User: The target is a DUF1805 domain-containing protein from Bacteroidota: MELKKSTIMEEKLETIKLNNYTFTALTLPTENTIMLLIKGSRLIVSCGYFSIATATKLGDAMALVRGVNSIDDVLNAKILELSPEAKKLGIKLGQRAEDALIYSETIVK
The starting antibody Fv is: VH: EVQLVESGGGLVQPGGSLRLSCAASGFTDDGYEMHWVRQAPGKGLEWVASIIGPGISTSYADSVKGRFTISADTSKNTAYLQMNSLRAEDTAVYYCARAVIDEEQRVIFIAYWGQGTLVTVSS VL: DIQMTQSPSSLSASVGDRVTITCRASQSIDKFLAWYQQKPGKAPKLLIYSASTLQSGVPSRFSGSRSGTDFTLTISSLQPEDFATYYCQQLFMWPLTFGQGTKVEIK

Predicted starting complex, target first:
Amino acid sequence: MELKKSTIMEEKLETIKLNNYTFTALTLPTENTIMLLIKGSRLIVSCGYFSIATATKLGDAMALVRGVNSIDDVLNAKILELSPEAKKLGIKLGQRAEDALIYSETIVK
Amino acid sequence: EVQLVESGGGLVQPGGSLRLSCAASGFTDDGYEMHWVRQAPGKGLEWVASIIGPGISTSYADSVKGRFTISADTSKNTAYLQMNSLRAEDTAVYYCARAVIDEEQRVIFIAYWGQGTLVTVSS
Amino acid sequence: DIQMTQSPSSLSASVGDRVTITCRASQSIDKFLAWYQQKPGKAPKLLIYSASTLQSGVPSRFSGSRSGTDFTLTISSLQPEDFATYYCQQLFMWPLTFGQGTKVEIK
């Protein structure tokens, strides 16, 4: 498809604020896609370039979204996969990622 | 025996409001995801809104954002659709539907549907 | 938003025919595709989810398959009770979207 490379995304690591909570957001273009990830204190939400199997092995709370091209896309995205630790936090398949990130920050440690 | 029962449909003038209810019974699963899907006379299916509890996550079709609000009372196993600023194009049969999880595949799918409630928006 | 394009919009068939309905997604939706059957005046009924998994209680003459972004519902031997409208739906991303429907009529 001749149109897929018409947009150039700037790589960046930025702080975003959701509901008084602070998150780290990564935008990192590759030749054929954009690596996207949002990290809070409890939960990581990432695009499909990252591995739920690895998060599961390491005991990390991770939720996976797909079909995303920006951090705003990730925030509105439907959670498609969860690691066991993300499930233990109460994160649900199908949730909007923004809602899951905010909720994960409300959980008492 | 699982059952979804919609109520609250009726005739309303443009600009009016209605509240639809969907009472769920007989469900024993841990997952909770409810949807509203509508169908205008002679037309196809259109997704309207979804709610996933208990962490309260909602999503809306662009055509209803700002006008419709989905909510749930988990203690009553009931989902609601508050419809404000109704328009003629909102005329439809409104179905509630319930999603469940296939634990082996770890996927959500919409397994159960109510019989629908008719909303008519006409002057 | 993901557009789901069904084809054909309608078809006529005889009892015993093999019927194939296709649904194309405007972008990848992985396997997150469902098929529904709807008869006039009735609620939709789930047939297939996850592209190819048959819902409990659905006859084995129904099957689903995927090739990339193209999804197919097949009825191997059409029965009188199968005359209905069929819809696909993607459950991959918000907003959820349906195809426009395929009406299967008796020839």
Where is the site?

Model: It spans mainly target Arg66 to Glu81 and Gly90 to Asp99, largely loops. The structures and binding outcomes here are model predictions, so experiments might disagree. Binder residues carry HC or LC for heavy or light chain, and unprefixed residues are the target's. Numbering is sequential along each chain.

User: Does LC leucine 91 to glutamate disrupt association with the target?

Model: Yes, predicted association is severely disrupted. LC Leu91 grazes Lys78 and Leu80, while the glutamate variant cannot be placed reliably. Despite the nearby lysine, this spot may tolerate charge poorly.

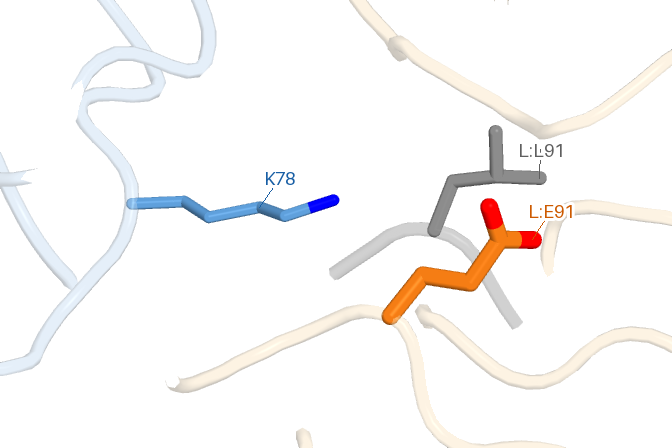
LC leucine 91 to glutamate, with the old side chain gray, the new one orange and target Lys78 blue. These views use one predicted model apiece and draw its polar contacts as dashes; the text goes by what most predictions agree on, which may be fewer bonds.

User: Is HC arginine 106 to alanine, with LC methionine 93 to lysine and LC tryptophan 94 to phenylalanine, an improvement?

Model: No, a predicted regression. HC Ala106 loses a faint contact with Leu82. LC Lys93 hydrogen-bonds to the backbone of Gly67, where methionine rested. LC Phe94 lies against Lys78 and Arg96 but lacks tryptophan's hydrogen bond to the Gly94 backbone. No edit can be blamed individually.

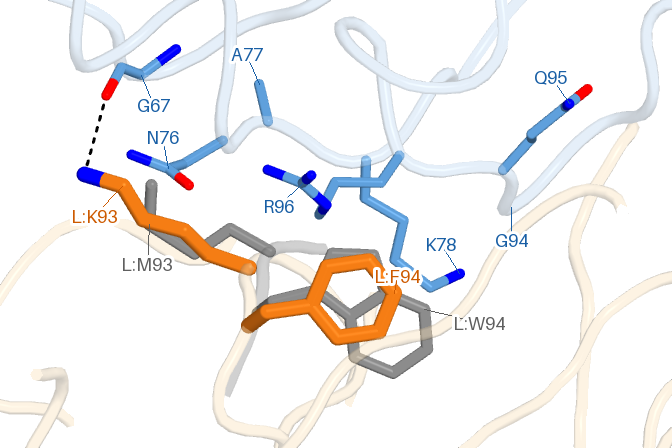
LC tryptophan 94 to phenylalanine and methionine 93 to lysine, with target Gly67, Lys78, Gly94 and Arg96.

User: HC isoleucine 52 to valine, HC glycine 55 to alanine and LC phenylalanine 92 to asparagine: keep or toss?

Model: Keep; predicted binding improves, making this the current lead. HC Val52 retains contact with Gly94 and Gln95, and HC 55 still has no steady partner. Where phenylalanine leaned on Arg66, Gly67 and Leu80, LC Asn92 hydrogen-bonds to the Arg66 and Gly67 backbone, and its main chain pairs with that of Lys78. A small amide plausibly suits this exposed backbone, though the edits share credit.

The binder also shifts. HC Glu33 gains a salt bridge to Lys78, HC Arg106 meets Glu81, and LC Gln27 hydrogen-bonds to Asp73. HC Ser57 and LC Trp94 lose their bonds to the target backbone.

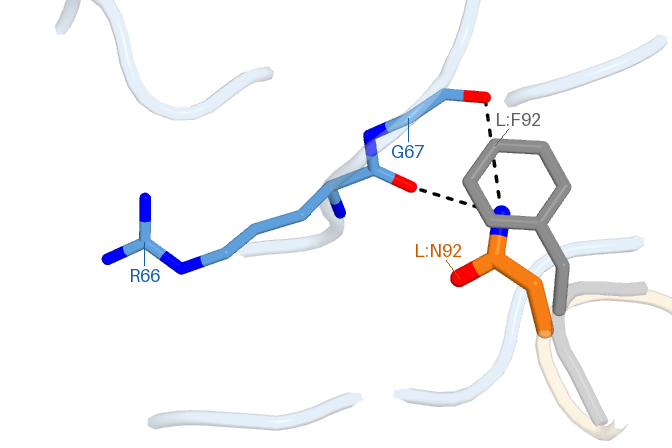
LC phenylalanine 92 to asparagine near target Arg66 and Gly67, with the old binder laid onto the new pose.

User: Where does LC leucine 91 to lysine land relative to the current lead?

Model: Far below it in the predictions. Leucine's light touch on Lys78 gives way to an uncertain binding arrangement. Both charges fare badly here, suggesting that a nonpolar residue supports the binder's loop.

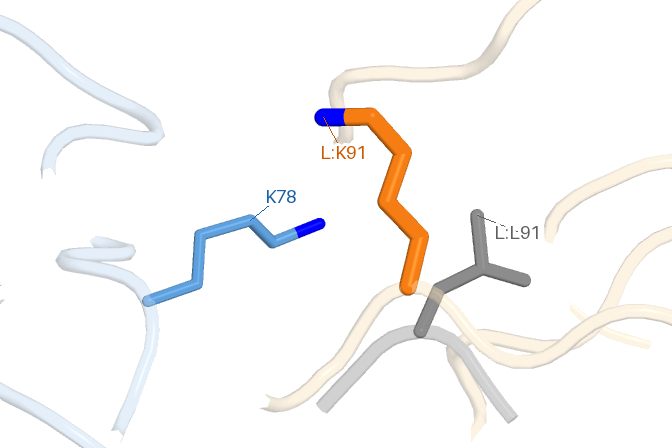
LC leucine 91 to lysine, with target Lys78.

User: Does LC tryptophan 94 to tyrosine disrupt association?

Model: No, predicted association is promoted, and this becomes the current lead. Tyrosine gives up contact with Gln95 but keeps the main-chain bond to Asn76 and still lies against Lys78 and Arg96. It adds hydrogen bonds to Lys78 and the Gly94 backbone, while LC Leu96 settles against Lys78. A ring tipped with a hydroxyl seems to suit both the long side chains and the polar groups here.

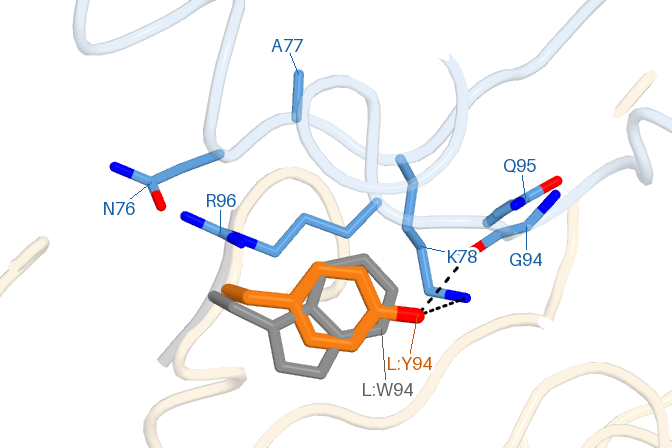
LC tryptophan 94 to tyrosine, with target Asn76, Lys78, Gly94 and Arg96.

User: Does HC serine 59 to isoleucine represent an improvement?

Model: No; predicted binding is neither better nor worse, so serine stays. Isoleucine trades glancing contacts with Arg96 and Asp99 for firmer contact with Arg96, without evident benefit.

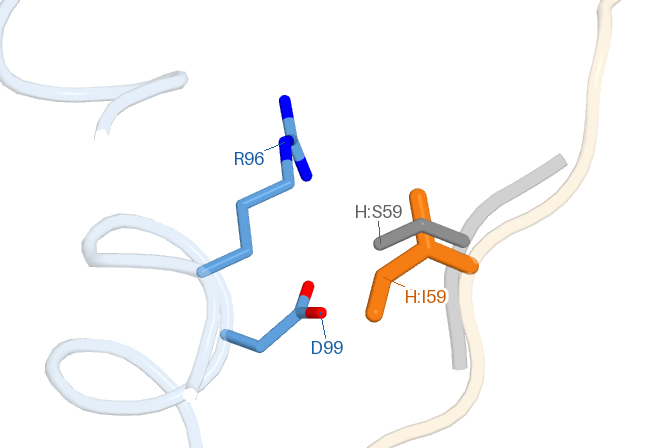
HC serine 59 to isoleucine, with target Arg96 and Asp99.

User: HC arginine 106 to alanine alone: keep or toss?

Model: Either. Computed binding is about the same, and arginine stays. Alanine still touches Glu81 but loses the salt bridge, which may be worth little because water competes for both charges.

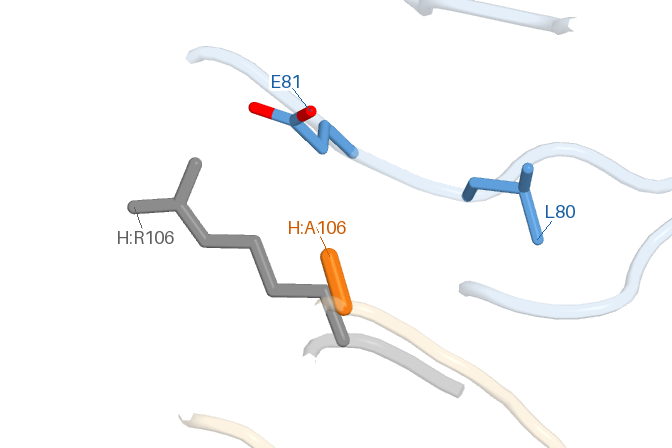
HC arginine 106 to alanine, with target Leu80 and Glu81.

User: Where does HC valine 52 to alanine land?

Model: Far below the current lead, as modelled. Valine fits against Gly94 and Gln95, whereas alanine hardly reaches Gln95. LC Tyr94 also loses its hydrogen bond to Lys78, LC Leu96 leaves Lys78, and LC Phe32 leaves Arg66. Branched bulk here, which isoleucine also supplies, probably helps seat both chains.

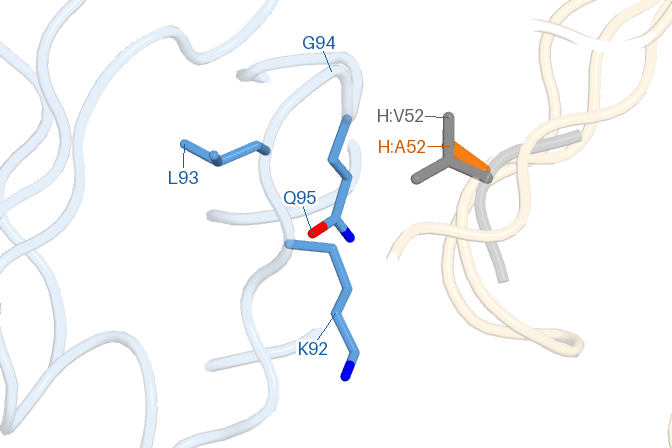
HC valine 52 to alanine, with target Gly94 and Gln95.

User: Do HC tyrosine 32 to phenylalanine, HC threonine 58 to glutamine and LC leucine 96 to glycine disrupt association?

Model: No, predicted association is essentially unaffected, and the current lead stands. HC 32 still lacks a steady partner, and HC 58 still skims Asp99. LC Gly96 loses Lys78 and HC Ile101 loses Leu93. Perhaps compensating, HC Ile108 moves from Leu93 to Lys78 and Leu80, and HC Ile56 reaches Gln95.

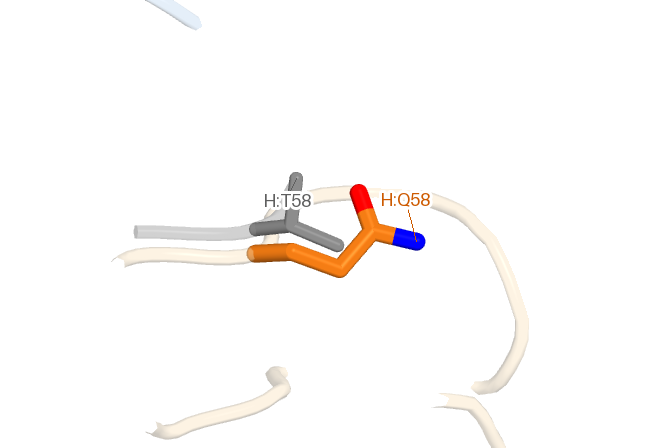
HC threonine 58 to glutamine, with no target residue close enough to draw.

User: Is HC isoleucine 56 to leucine, with HC arginine 106 to lysine and LC asparagine 92 to glutamine, an improvement?

Model: No, a computed regression. HC Leu56 loses Lys92, and HC Lys106 lacks the Glu81 salt bridge. LC Gln92 keeps the backbone bonds and adds one to Gly67, and HC Ile108 gains Lys78 and Leu80, but LC Met93 loses Val68 and LC Leu96 loses Lys78. Since the salt bridge seems dispensable, lost packing is the likelier cause.

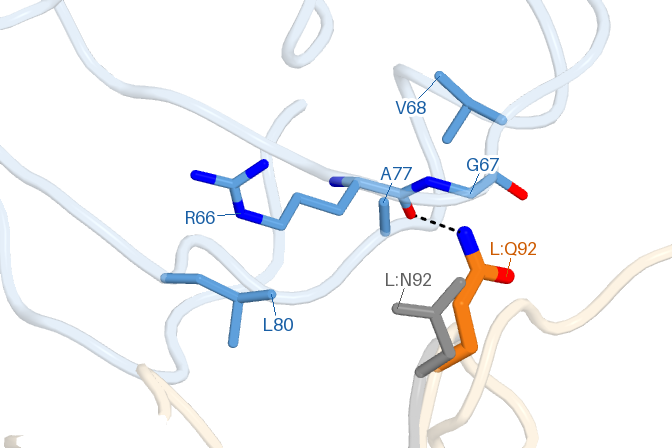
LC asparagine 92 to glutamine, with target Arg66, Gly67 and Val68.

User: HC glutamate 33 to tryptophan, HC isoleucine 56 to leucine and HC isoleucine 101 to glycine: keep or toss?

Model: Toss; predicted binding worsens sharply, and no dependable complex emerges. The original residues supply the Lys78 salt bridge and contacts with Lys92 and Leu93, respectively. Tryptophan may crowd the site and glycine may loosen its loop, but this step cannot separate the effects.

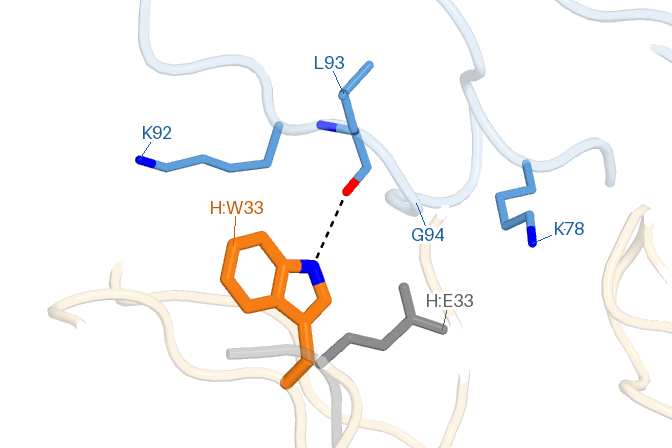
HC glutamate 33 to tryptophan, with target Lys78, Lys92, Leu93 and Gly94.

User: Where does HC glycine 31 to aspartate land?

Model: On par in predicted binding, so glycine stays. Aspartate forms a salt bridge to Lys92 where glycine had no lasting contact, but HC Ile56 loses that same lysine. The two changes may cancel.

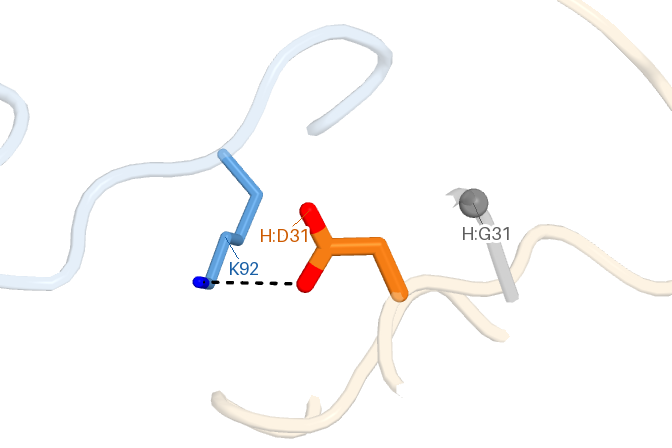
HC glycine 31 to aspartate, with target Lys92.

User: Does LC methionine 93 to alanine disrupt association?

Model: Yes, modelled association is greatly disrupted. Methionine nestles among Val68, Asp73, Asn76 and Ala77, while alanine reaches only Asn76. The long, flexible side chain apparently fills a hollow that a methyl group cannot.

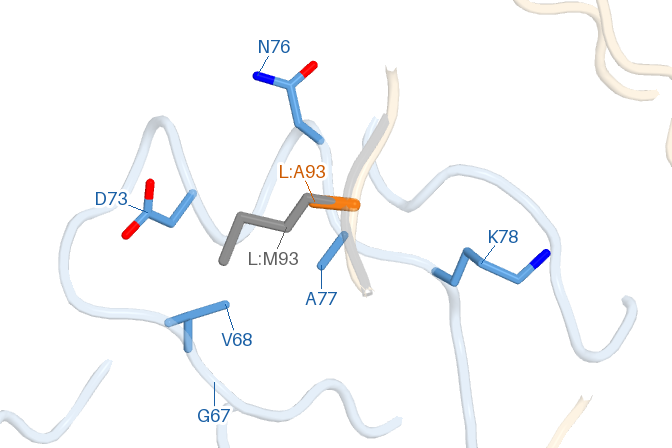
LC methionine 93 to alanine, with target Val68, Asp73, Asn76 and Ala77.

User: Is HC isoleucine 108 to arginine, with LC phenylalanine 32 to arginine and LC leucine 96 to isoleucine, an improvement?

Model: No, a large predicted regression, with no trustworthy placement. In the current lead, HC Ile108 meets Leu93, LC Phe32 covers Arg66 and Leu80, and LC Leu96 touches Lys78. Arginines plausibly suit this greasy, positively charged surface poorly, though no edit is isolated.

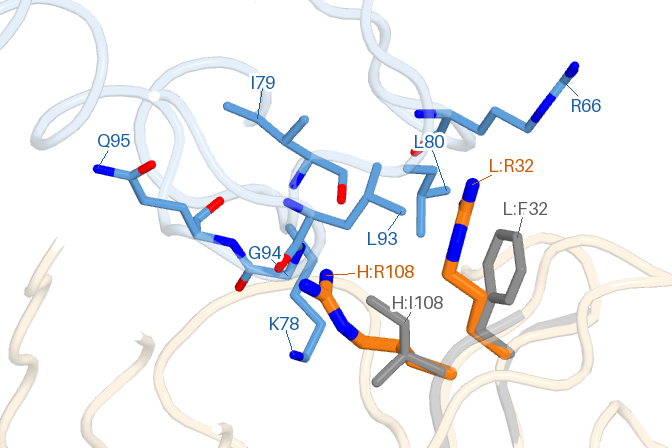
HC isoleucine 108 and LC phenylalanine 32 to arginine, laid onto the earlier pose, with target Arg66, Lys78, Leu80 and Leu93.

User: HC isoleucine 56 to leucine, HC serine 57 to asparagine and HC arginine 106 to lysine: keep or toss?

Model: Toss; expected binding worsens. HC Asn57 hydrogen-bonds to Gln95 instead of Asp99, and the Lys92 contact and Glu81 salt bridge disappear. Every variant with HC Leu56 falls behind, but always alongside other edits.

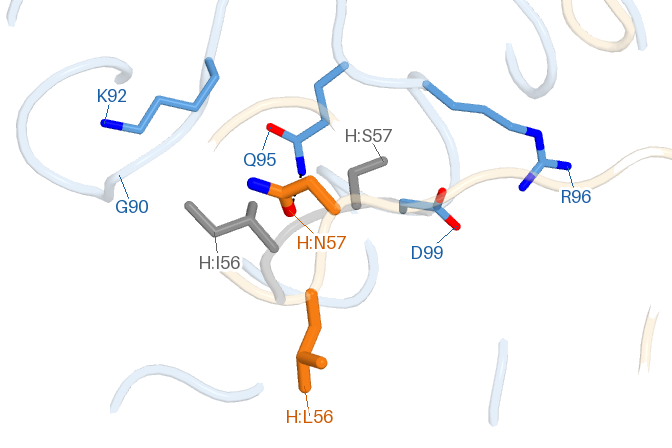
HC serine 57 to asparagine and isoleucine 56 to leucine, with target Lys92, Gln95 and Asp99.

User: Which design is best overall?

Model: The one carrying HC Val52, HC Ala55, LC Asn92 and LC Tyr94, confidently modelled and predicted to bind far better than the start: VH: EVQLVESGGGLVQPGGSLRLSCAASGFTDDGYEMHWVRQAPGKGLEWVASIVGPAISTSYADSVKGRFTISADTSKNTAYLQMNSLRAEDTAVYYCARAVIDEEQRVIFIAYWGQGTLVTVSS VL: DIQMTQSPSSLSASVGDRVTITCRASQSIDKFLAWYQQKPGKAPKLLIYSASTLQSGVPSRFSGSRSGTDFTLTISSLQPEDFATYYCQQLNMYPLTFGQGTKVEIK

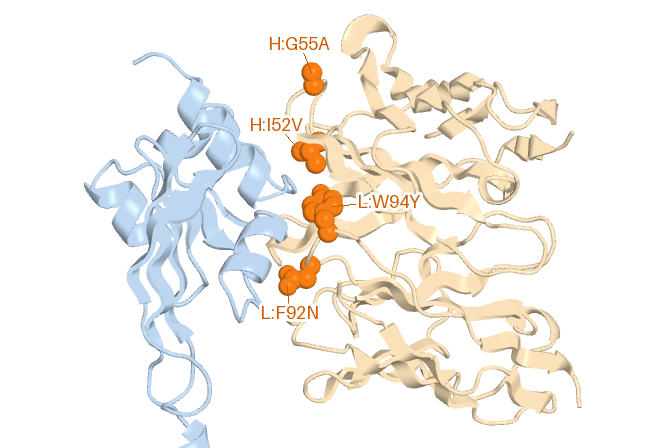
The final complex, target pale blue and binder pale orange, with side chains that differ from the start as orange spheres.

User: What does this target want from a binder?

Model: The predictions favor surrounding Lys78 with a hydroxyl-bearing ring at LC 94 and probably an acid at HC 33. They favor a long nonpolar side chain at LC 93 beside Val68 and Ala77, and a branched one at HC 52 against Gly94 and Gln95.

Combined edits give more tentative support to a small amide at LC 92 for the Arg66 backbone, serine at HC 57 for Asp99, and hydrophobic residues at HC 56, HC 101, HC 108 and LC 32 over Lys92, Leu93 and Leu80. Salt bridges to Glu81 or Lys92 bring little net gain.

The predictions argue against charge at LC 91, against shrinking HC 52 or LC 93 to alanine and, less certainly, against arginines at HC 108 and LC 32.